The target is an AraC effector-binding domain-containing protein from Tessaracoccus.

Target sequence: MSDTLISSDAGWPEPALLEGEAIPTAVVRHDGVTVADLRDLFDSAYSKVALALGAQSNPPAGPAIAVYEGDVASTFSIEIGFPVDTALADPQDDIVGSELPPGPLAALTHIGPYDRLPDAWASLMGWLSTEGHTPGRRFGEIYVSEPGPDADPERLRTDLFVTLA

Starting minibinder: MEEEEDYTNVDMDLIWLVKSYHYFSKNPEDGVDRRYFRRQARRYVRILESPRFRRAIRRRYPGYEDLVEELLRFFKRFE

Co-folded model of the target and the binder:
């Protein structure tokens, strides 16, 4: 039923291949950044996107996302924002239209605290290698649940995805 | 069986250390969150002090030694 990146209630507790269509997003995009730059990129981006979407009556259609493109040990691009029901035709200030990529994708759902996400990534990438797939240039995280003062970190859900080459 | 070695993806470790630095800066303290943050910070300190991690950083992220020391100093405050 809901085998898309933002519509699966159950998610993918084991790595899985997805074939769904691209999902429109509204994002702030940064090109030519490094991992060190990430310290300064996230807070203002999500707030900026949410405010712009609210002003256009096109509110976020799902959870916050981060999509990386390229070699993170060099310079890469990152998109920070939300899926939307209505694709953005033109840039609005710093906000541009983009997408969660279409299939074929590999996906894995992580249940637990964020400091264990690298282990989940290692599992997904290991599975790709075992199955004979080559990772593509785009990968990302969908923060299905949000942390908060009353949130149980052991129950946080983050969905991971990577395109296939 | 080669997969039994925990091949740490230094890229995702570093990305999440940097992102967590930001997150800890924005959500500093309440009761439950304080114990959770302290537990996470201890884990991050272990990673940042790990010779395996440090060698991977020197190989793949040359020039990041100052950032790694800054992250270590920051997370040690939460221990």
């Amino acid at each position: 039923m809901s085998d898309t990146l933002i519509s699966s209630d159950a998610g993918w507790p084991e790595p899985a291949l997805l074939e769904g269509e691209a999902i429109p997003t509204a994002v702030v995009r940064h090109d030519g950044v490094t991992v060190a730059d990430l310290r300064d990129l996230f807070d203002s981006a999500y707030s900026k996107v949410a405010l712009a979407l609210g002003a256009q009556s096109n509110p976020p259609a799902g959870p916050a996302i981060a999509v990386y493109e390229g070699d993170v040990a060099s310079t890469f691009s990152i998109e920070i924002g939300f899926p939307v029901d209505t694709a953005l035709a033109d840039p609005q200030d710093d906000i541009v239209g983009s997408e969660l990529p279409p299939g074929p994708l590999a996906a894995l759902t992580h249940i637990g605290p964020y400091d264990r996400l690298p282990d989940a990534w290692a599992s997904l990438m290991g599975w790709l290698s075992t199955e004979g797939h080559t990772p593509g240039r785009r990968f990302g995280e969908i923060y299905v649940s949000e942390p908060g003062p009353d949130a149980d970190p052991e129950r946080l859900r983050t969905d991971l995805f990577v395109t296939l080459a | 069986m080669e997969e039994e070695e925990d091949y740490t993806n230094v890229d995702m470790d570093l990305i999440w250390l940097v992102k967590s630095y930001h997150y800890f800066s924005k959500n500093p303290e309440d009761g439950v969150d304080r114990r959770y943050f302290r537990r996470q910070a201890r884990r991050y300190v272990r990673i940042l002090e790990s010779p395996r991690f440090r060698r991977a950083i020197r190989r793949r992220y040359p020039g990041y030694e100052d950032l790694v020391e800054e992250l270590l100093r920051f997370f040690k405050r939460f221990e």

All structures and effects on binding described here come from a predictive model, not from experiments.

Q: What does Y7F + V18F + Y23F do? In the binder's first helix, Val18 rests against target Val35, Leu38 and Arg39, and Tyr23 grazes target Pro147. Binder Tyr7, in a loop, has no stable contact.

A: The step is predicted to weaken binding greatly. Phe18 adds target Ala36 and Phe23 meets target Tyr114, Glu146 and Pro147, but binder Trp16 loses its hydrogen bond to target Glu141. The bulk at position 18 may shift the helix.

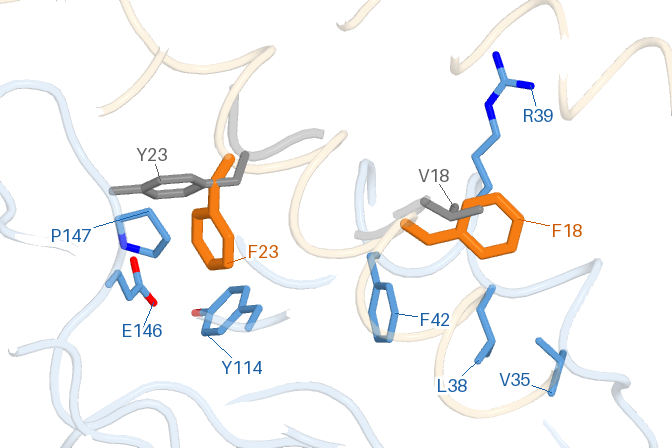
V18F + Y23F with the old binder overlaid on the new pose, old side chains gray, new ones orange, and target residues including Val35, Arg39 and Pro147 blue. The close-ups each come from a single predicted structure, whose polar contacts are dashed; the description keeps to bonds found in a majority of the models.

Q: Binder Tyr64, in a loop, hydrogen-bonds to the backbone of target Ala36, while Glu70 in the fourth helix forms a salt bridge with target Arg39. How does Y64W + E70F fare?

A: It is predicted to be strongly deleterious. The binder cannot be placed reliably, so there are no contacts to explain why.

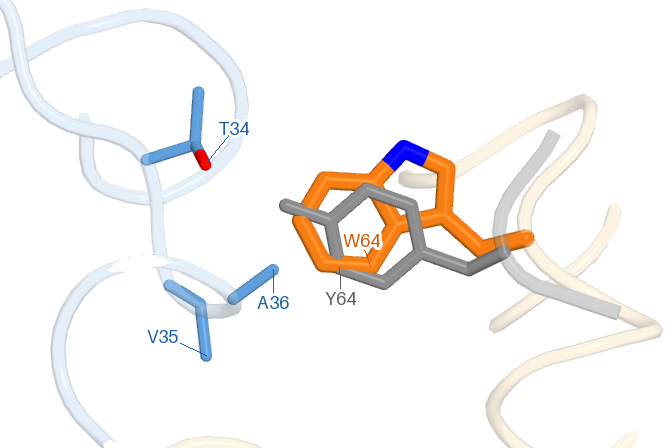
Y64W beside target Thr34, Val35 and Ala36.

Q: What about F37Y + Y61M? Phe37 in the binder's second helix has no regular partner, whereas its loop residue Tyr61 lies against target Val35, Val72 and Ala73.

A: Predicted binding is much weaker. Met61 retains only Ala73, suggesting that a flexible chain cannot cover this nonpolar patch as a ring does.

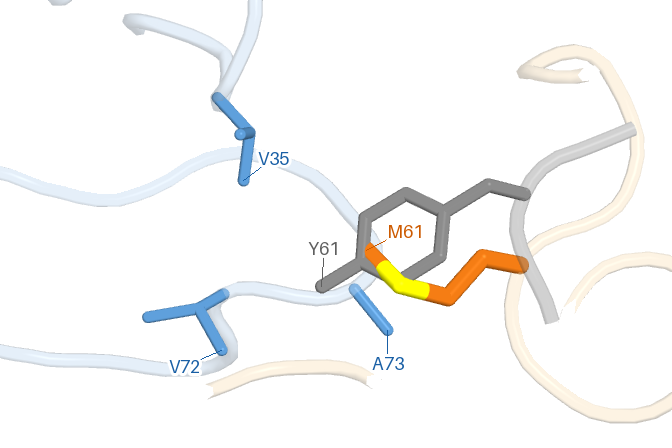
Y61M with target Val35, Val72 and Ala73.

Q: D33S + Y61F changes the same binder tyrosine, along with Asp33, a second-helix residue outside the interface. What follows?

A: This pair is predicted to be neutral. Phe61 keeps all the tyrosine's partners, so the hydroxyl appears dispensable. Binder Tyr64 loses its hydrogen bond to the target backbone at no evident cost.

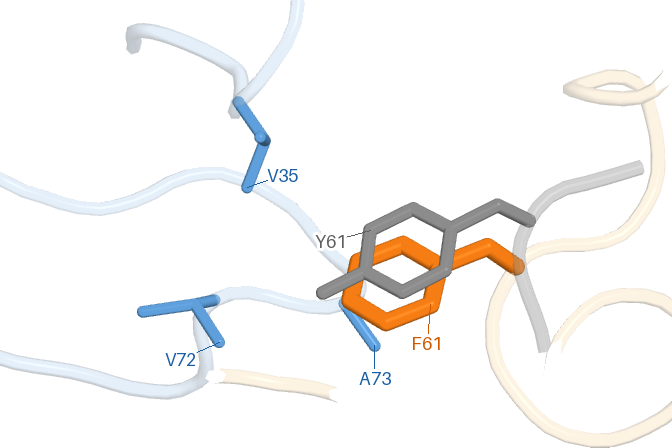
Y61F with target Val35, Val72 and Ala73.

Q: Met12 in the binder's first helix touches target Pro118 and Trp121, and Tyr44 in its second touches target Asp115. What is the effect of M12T + Y44N?

A: The swaps are predicted to weaken binding. Thr12 trades Pro118 for target Phe139, Asn44 leaves the interface, and binder Trp16 parts from target Glu141 and Tyr143. Either the lost packing or the disturbed tryptophan could be responsible.

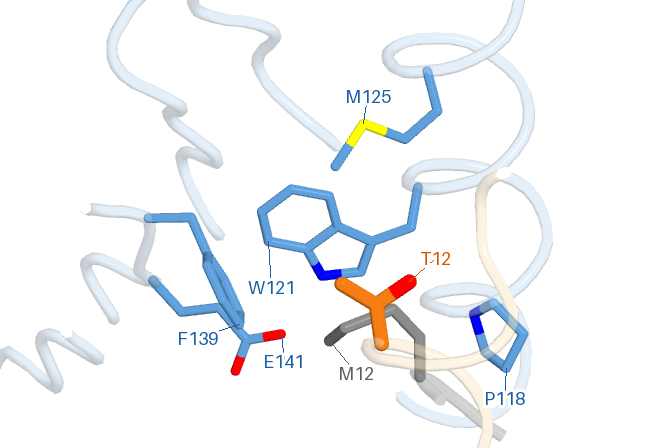
M12T near target Pro118, Trp121 and Phe139.

Q: How does D30W + Y44D + E70D compare with the start? Binder Asp30 is a loop residue without a stable contact, Tyr44 leans on target Asp115, and Glu70 pairs with target Arg39.

A: It is predicted to be deleterious. Trp30 reaches target Pro147 and Gly148, but neither new aspartate holds a contact, and binder Arg43 loses its salt bridge to Asp115. Plausibly Asp44 is repelled by that target acid and Asp70 is too short to reach its partner.

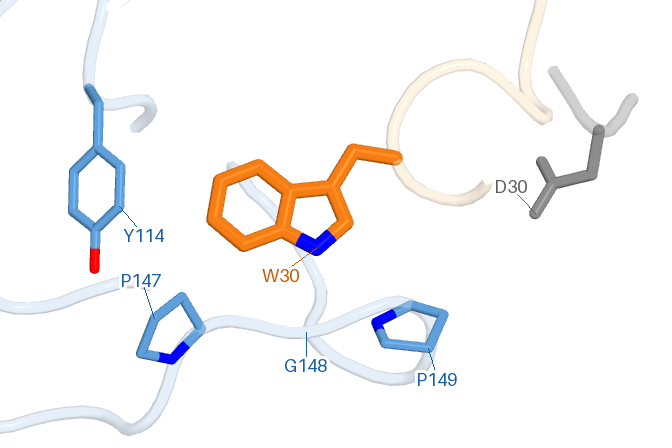
D30W near target Pro147 and Gly148, with the old binder overlaid on the new pose.

Q: M12Y + Y61L replaces the binder's methionine beside target Pro118 and Trp121, and its ring over target Val35, Val72 and Ala73. What happens?

A: Binding is predicted to weaken sharply. Tyr12 touches target Trp121, Met125 and Phe139, while Leu61 misses Val35. As with Thr12, binder Trp16 loses target Glu141 and Tyr143, which hints that Met12 helps seat it.

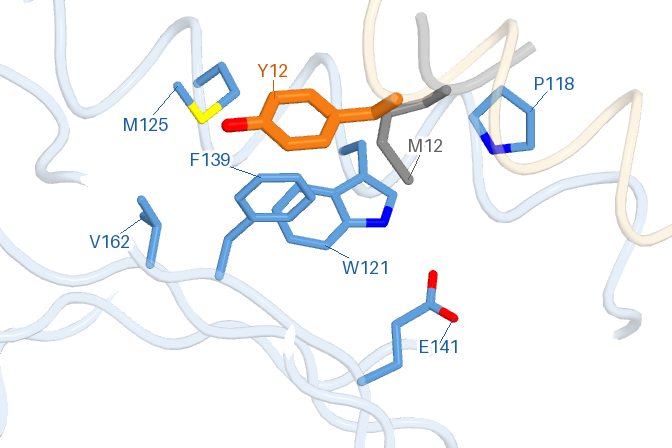
M12Y among target Pro118, Trp121, Met125 and Phe139.

Q: What does K19R + H22R + Y36K do? In the binder's first helix, Lys19 touches target Phe42, hydrogen-bonds to Tyr68 and Tyr143 and pairs with Glu141, while His22 bonds to the backbone of target Arg39 and touches Asp43. Tyr36, in its second helix, rests on target Pro113 and Pro153.

A: The step is predicted to strengthen binding, and all three swaps are carried forward. Arg19 keeps the lysine's partners, Arg22 forms salt bridges with target Asp40 and Asp43, and Lys36 just brushes target Pro149. A positive charge facing those acids is a likely contributor, though no swap is tested alone.

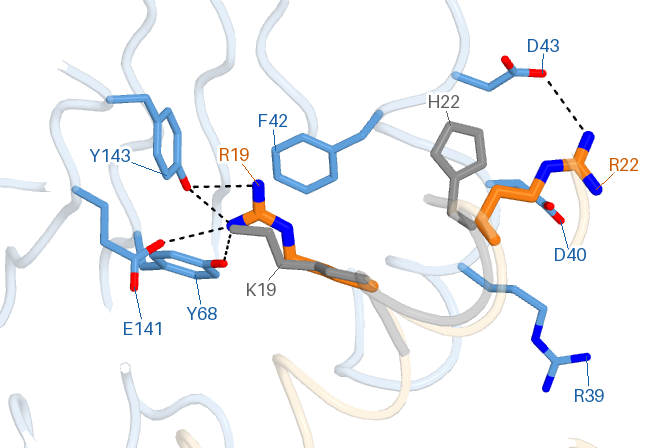
K19R + H22R with target Asp40, Phe42, Asp43, Tyr68, Glu141 and Tyr143.

Q: On this new background, what comes of D13H + F37Y? Asp13 in the binder's first helix touches target Pro118, and binder Phe37 has no lasting contact.

A: The predicted effect is neutral. His13 still touches Pro118 and Tyr37 finds no partner, so position 13 does not seem to need a negative charge.

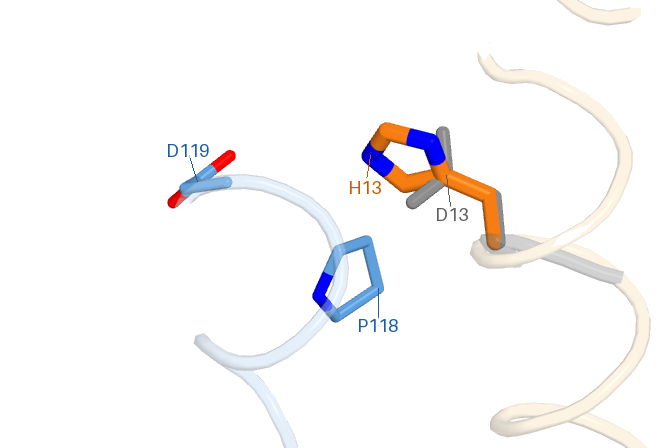
D13H beside target Pro118 and Asp119.

Q: Tyr21 in the binder's first helix lies along target Arg39. What if it changes together with the unengaged Phe37, in Y21Q + F37Y?

A: Predicted binding stays about level. Gln21 keeps the packing and adds a hydrogen bond to Arg39, while binder Arg22 loses its bridge to target Asp40. These changes may offset each other, or both may matter little.

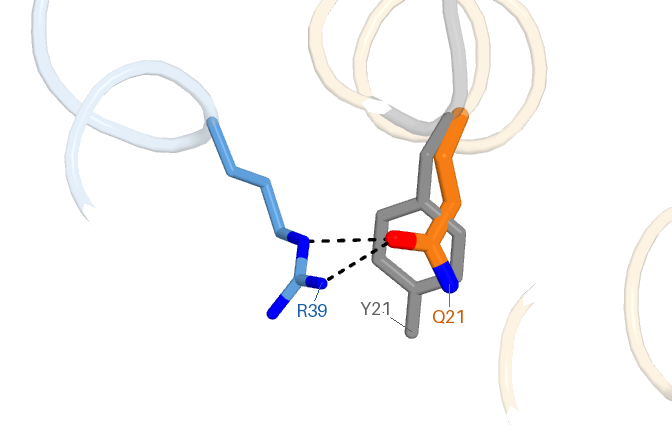
Y21Q next to target Arg39.

Q: How does Q40S + Y64E turn out? Gln40 in the binder's second helix touches target Asp115, and binder Tyr64 now hydrogen-bonds to the backbone of target Val35 and Ala36, also resting on the latter.

A: The pair is predicted to be deleterious. Ser40 hydrogen-bonds to Asp115, but binder Arg43 loses its salt bridge there, and Glu64 only skims target Thr34 and Ala36. An acid may be a poor substitute for a ring beside this largely nonpolar surface.

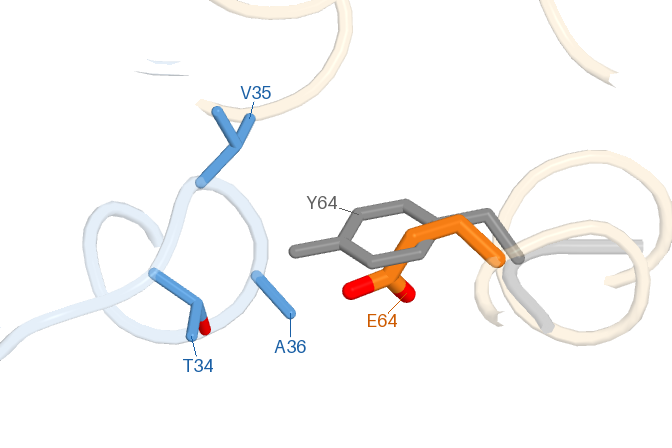
Y64E beside target Thr34, Val35 and Ala36.

Q: V18L + Q40L + Y44L puts leucine where binder Val18 meets target Val35, Leu38 and Arg39, and where binder Gln40 and Tyr44 meet target Asp115. What is the result?

A: It is predicted to weaken binding severely, and no dependable bound arrangement emerges. Crowding at position 18 would fit the earlier phenylalanine result, and greasy side chains suit an aspartate poorly, but both explanations are conjecture.

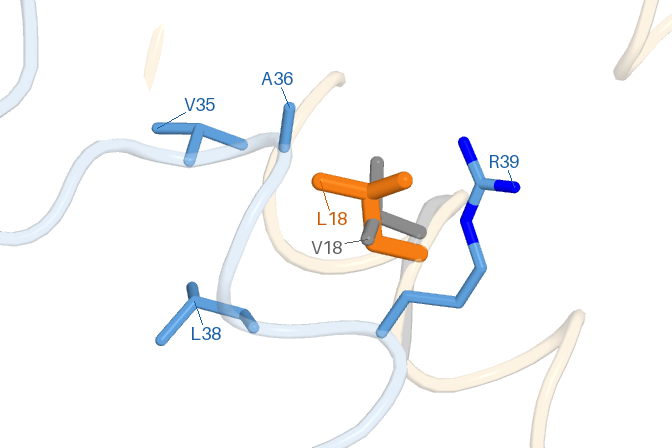
V18L overlaid on the earlier design's pose, with target Val35, Ala36, Leu38 and Arg39.

Q: What about N27Y + F37Y + Q40S? Of these binder residues, first-helix Asn27 and second-helix Phe37 lack steady partners, while Gln40 touches target Asp115.

A: This step is predicted to be neutral. Neither tyrosine engages the target, and Ser40 both touches and hydrogen-bonds to Asp115. Tolerance of Q40S and F37Y points to their earlier companions, Y64E and Y61M, as the likelier causes of those losses.

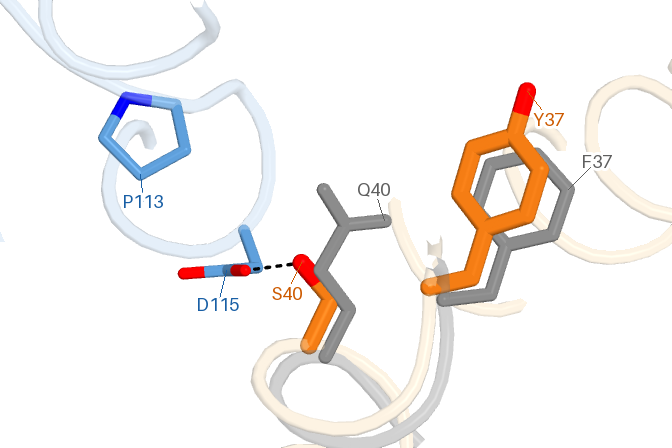
Q40S + F37Y with target Pro113 and Asp115.

Q: Binder Tyr21 touches target Arg39, binder Gln40 touches target Asp115, and binder Tyr61 covers target Val35, Val72 and Ala73. Where does Y21E + Q40S + Y61F lead?

A: Binding is predicted to remain much the same. Glu21 forms a salt bridge with Arg39, Ser40 bonds to Asp115, and Phe61 again covers the whole patch, while binder Tyr64 leaves target Ala36. A new salt bridge need not bring a gain, perhaps because both charges must shed water to form it.

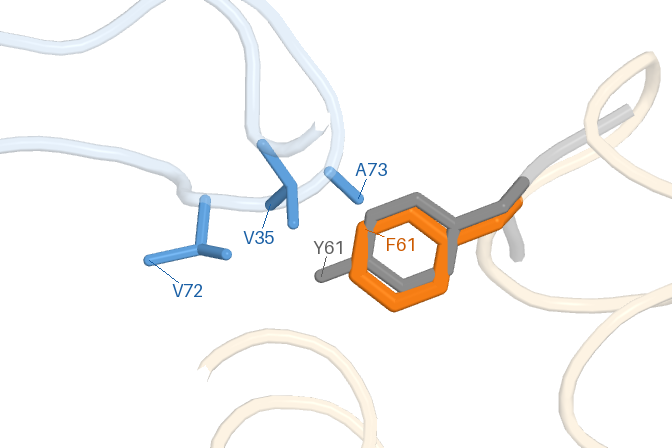
Y61F against target Val35, Val72 and Ala73.

Q: Neither Pro28, in a binder loop, nor Asp33, in the second helix, keeps a contact with the target. What does P28A + D33F do?

A: It is predicted to be beneficial, and both swaps join the best design so far. Neither new residue makes a stable contact, although binder Phe37 now rests on target Pro153. The loop and helix may settle differently, but the contacts offer no direct explanation.

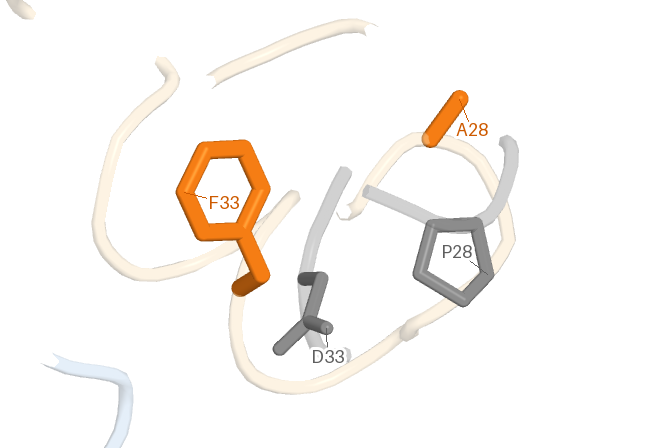
P28A + D33F, with no target residue near enough to be drawn.

Q: What follows from Y23I + Y61M? Binder Tyr23 lightly brushes target Pro147 and Gly148, and binder Tyr61 still spans target Val35, Val72 and Ala73.

A: The swaps are predicted to weaken binding. Ile23 settles against target Tyr114 and Pro147, but Met61 again holds only Ala73, and binder Arg60 loses its salt bridge to target Asp71. The repeated pattern supports a need for an aromatic ring at position 61.

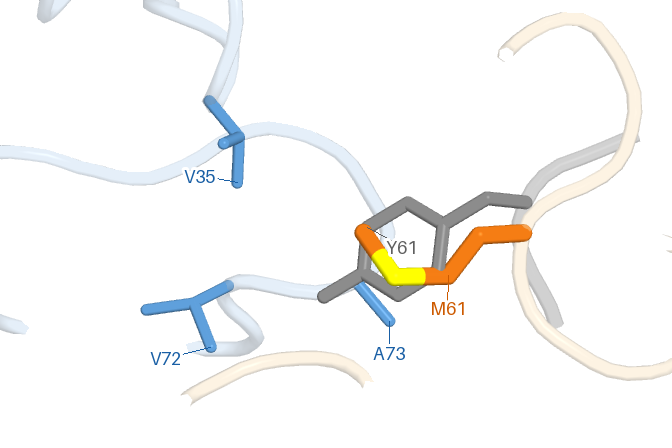
Y61M beside target Val35, Val72 and Ala73.

Q: In the binder's first helix, Asp11 touches target Val72 and Leu14 touches target Val35; in its fourth, Leu67 touches target Ala36. How does D11N + L14E + L67N fare?

A: The step is predicted to be highly deleterious, leaving the binder's placement uncertain. Making both leucines polar probably removes hydrophobic cover from Val35 and Ala36, and could also unsettle the binder's own fold.

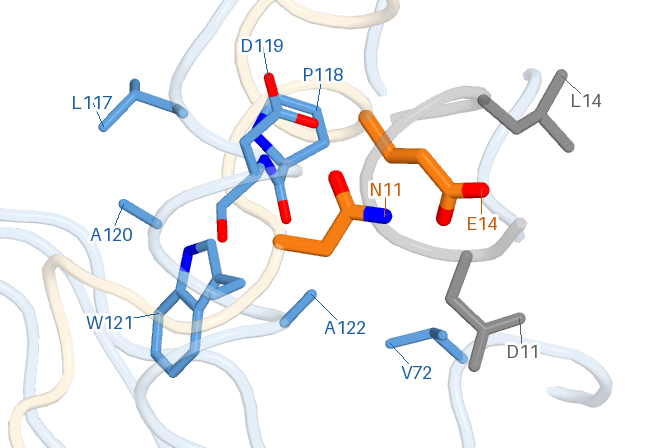
L14E + D11N overlaid on the earlier design's pose, with target residues including Val72, Pro118 and Trp121.

Q: What does I15M + W16R + R19G do to the binder's first helix? Ile15 nestles among target Val35, Leu38, Tyr68 and Val72. Trp16 touches target Tyr114, Leu117 and Tyr143 and hydrogen-bonds to Glu141, while Arg19 engages target Phe42, Tyr68, Glu141 and Tyr143.

A: Predicted binding weakens. Met15 keeps the isoleucine's partners and adds target Phe139, and Arg16 pairs with Glu141 but loses both tyrosines. Gly19 has no side chain to offer, so the relocated salt bridge apparently cannot make up for the lost packing and hydrogen bonds.

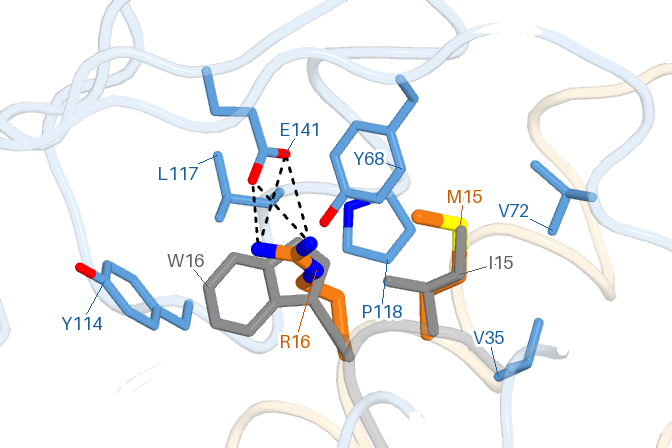
W16R + I15M with target Val35, Tyr68, Val72, Tyr114, Leu117 and Glu141.

The best design overall carries K19R + H22R + P28A + D33F + Y36K and is predicted to bind more strongly than the start.

Final sequence: MEEEEDYTNVDMDLIWLVRSYRYFSKNAEDGVFRRKFRRQARRYVRILESPRFRRAIRRRYPGYEDLVEELLRFFKRFE

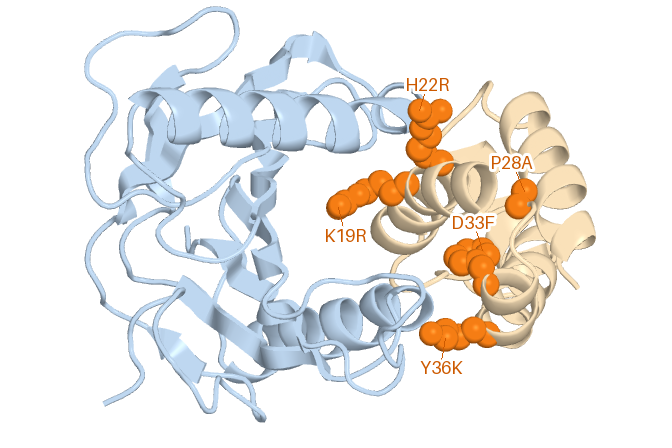
The whole final complex, with the target pale blue, the binder pale orange and side chains that differ from the start as orange spheres.

The predictions favor a binder whose first helix carries the interface, although grouped swaps make each position's role an inference. Nonpolar Leu14, Ile15 and a compact Val18 cover the region around target Val35, and Met12 sits by target Pro118 and Trp121. Trp16 and a long positive side chain at 19 engage target Glu141 and its neighboring tyrosines. Positive charges at binder positions 22 and 26 face target Asp40 and Asp43.

Around that core, the predictions favor tyrosine or phenylalanine at binder position 61, with Tyr64 and Leu67 kept near target Ala36 and Arg43 and Tyr44 near target Asp115. Ala28 and Phe33 are favored as a pair, and in the final model binder Lys36 hydrogen-bonds to the backbone of target Pro149 and Ala151. Binder positions 13, 21, 37 and 40 accept the polar replacements tried. The changes to avoid, by these predictions, are extra bulk at 18, polar residues at 14 and 67, loss of the ring at 44 or 61, removal of the side chain at 19, and replacement of Met12, Trp16 or Tyr64.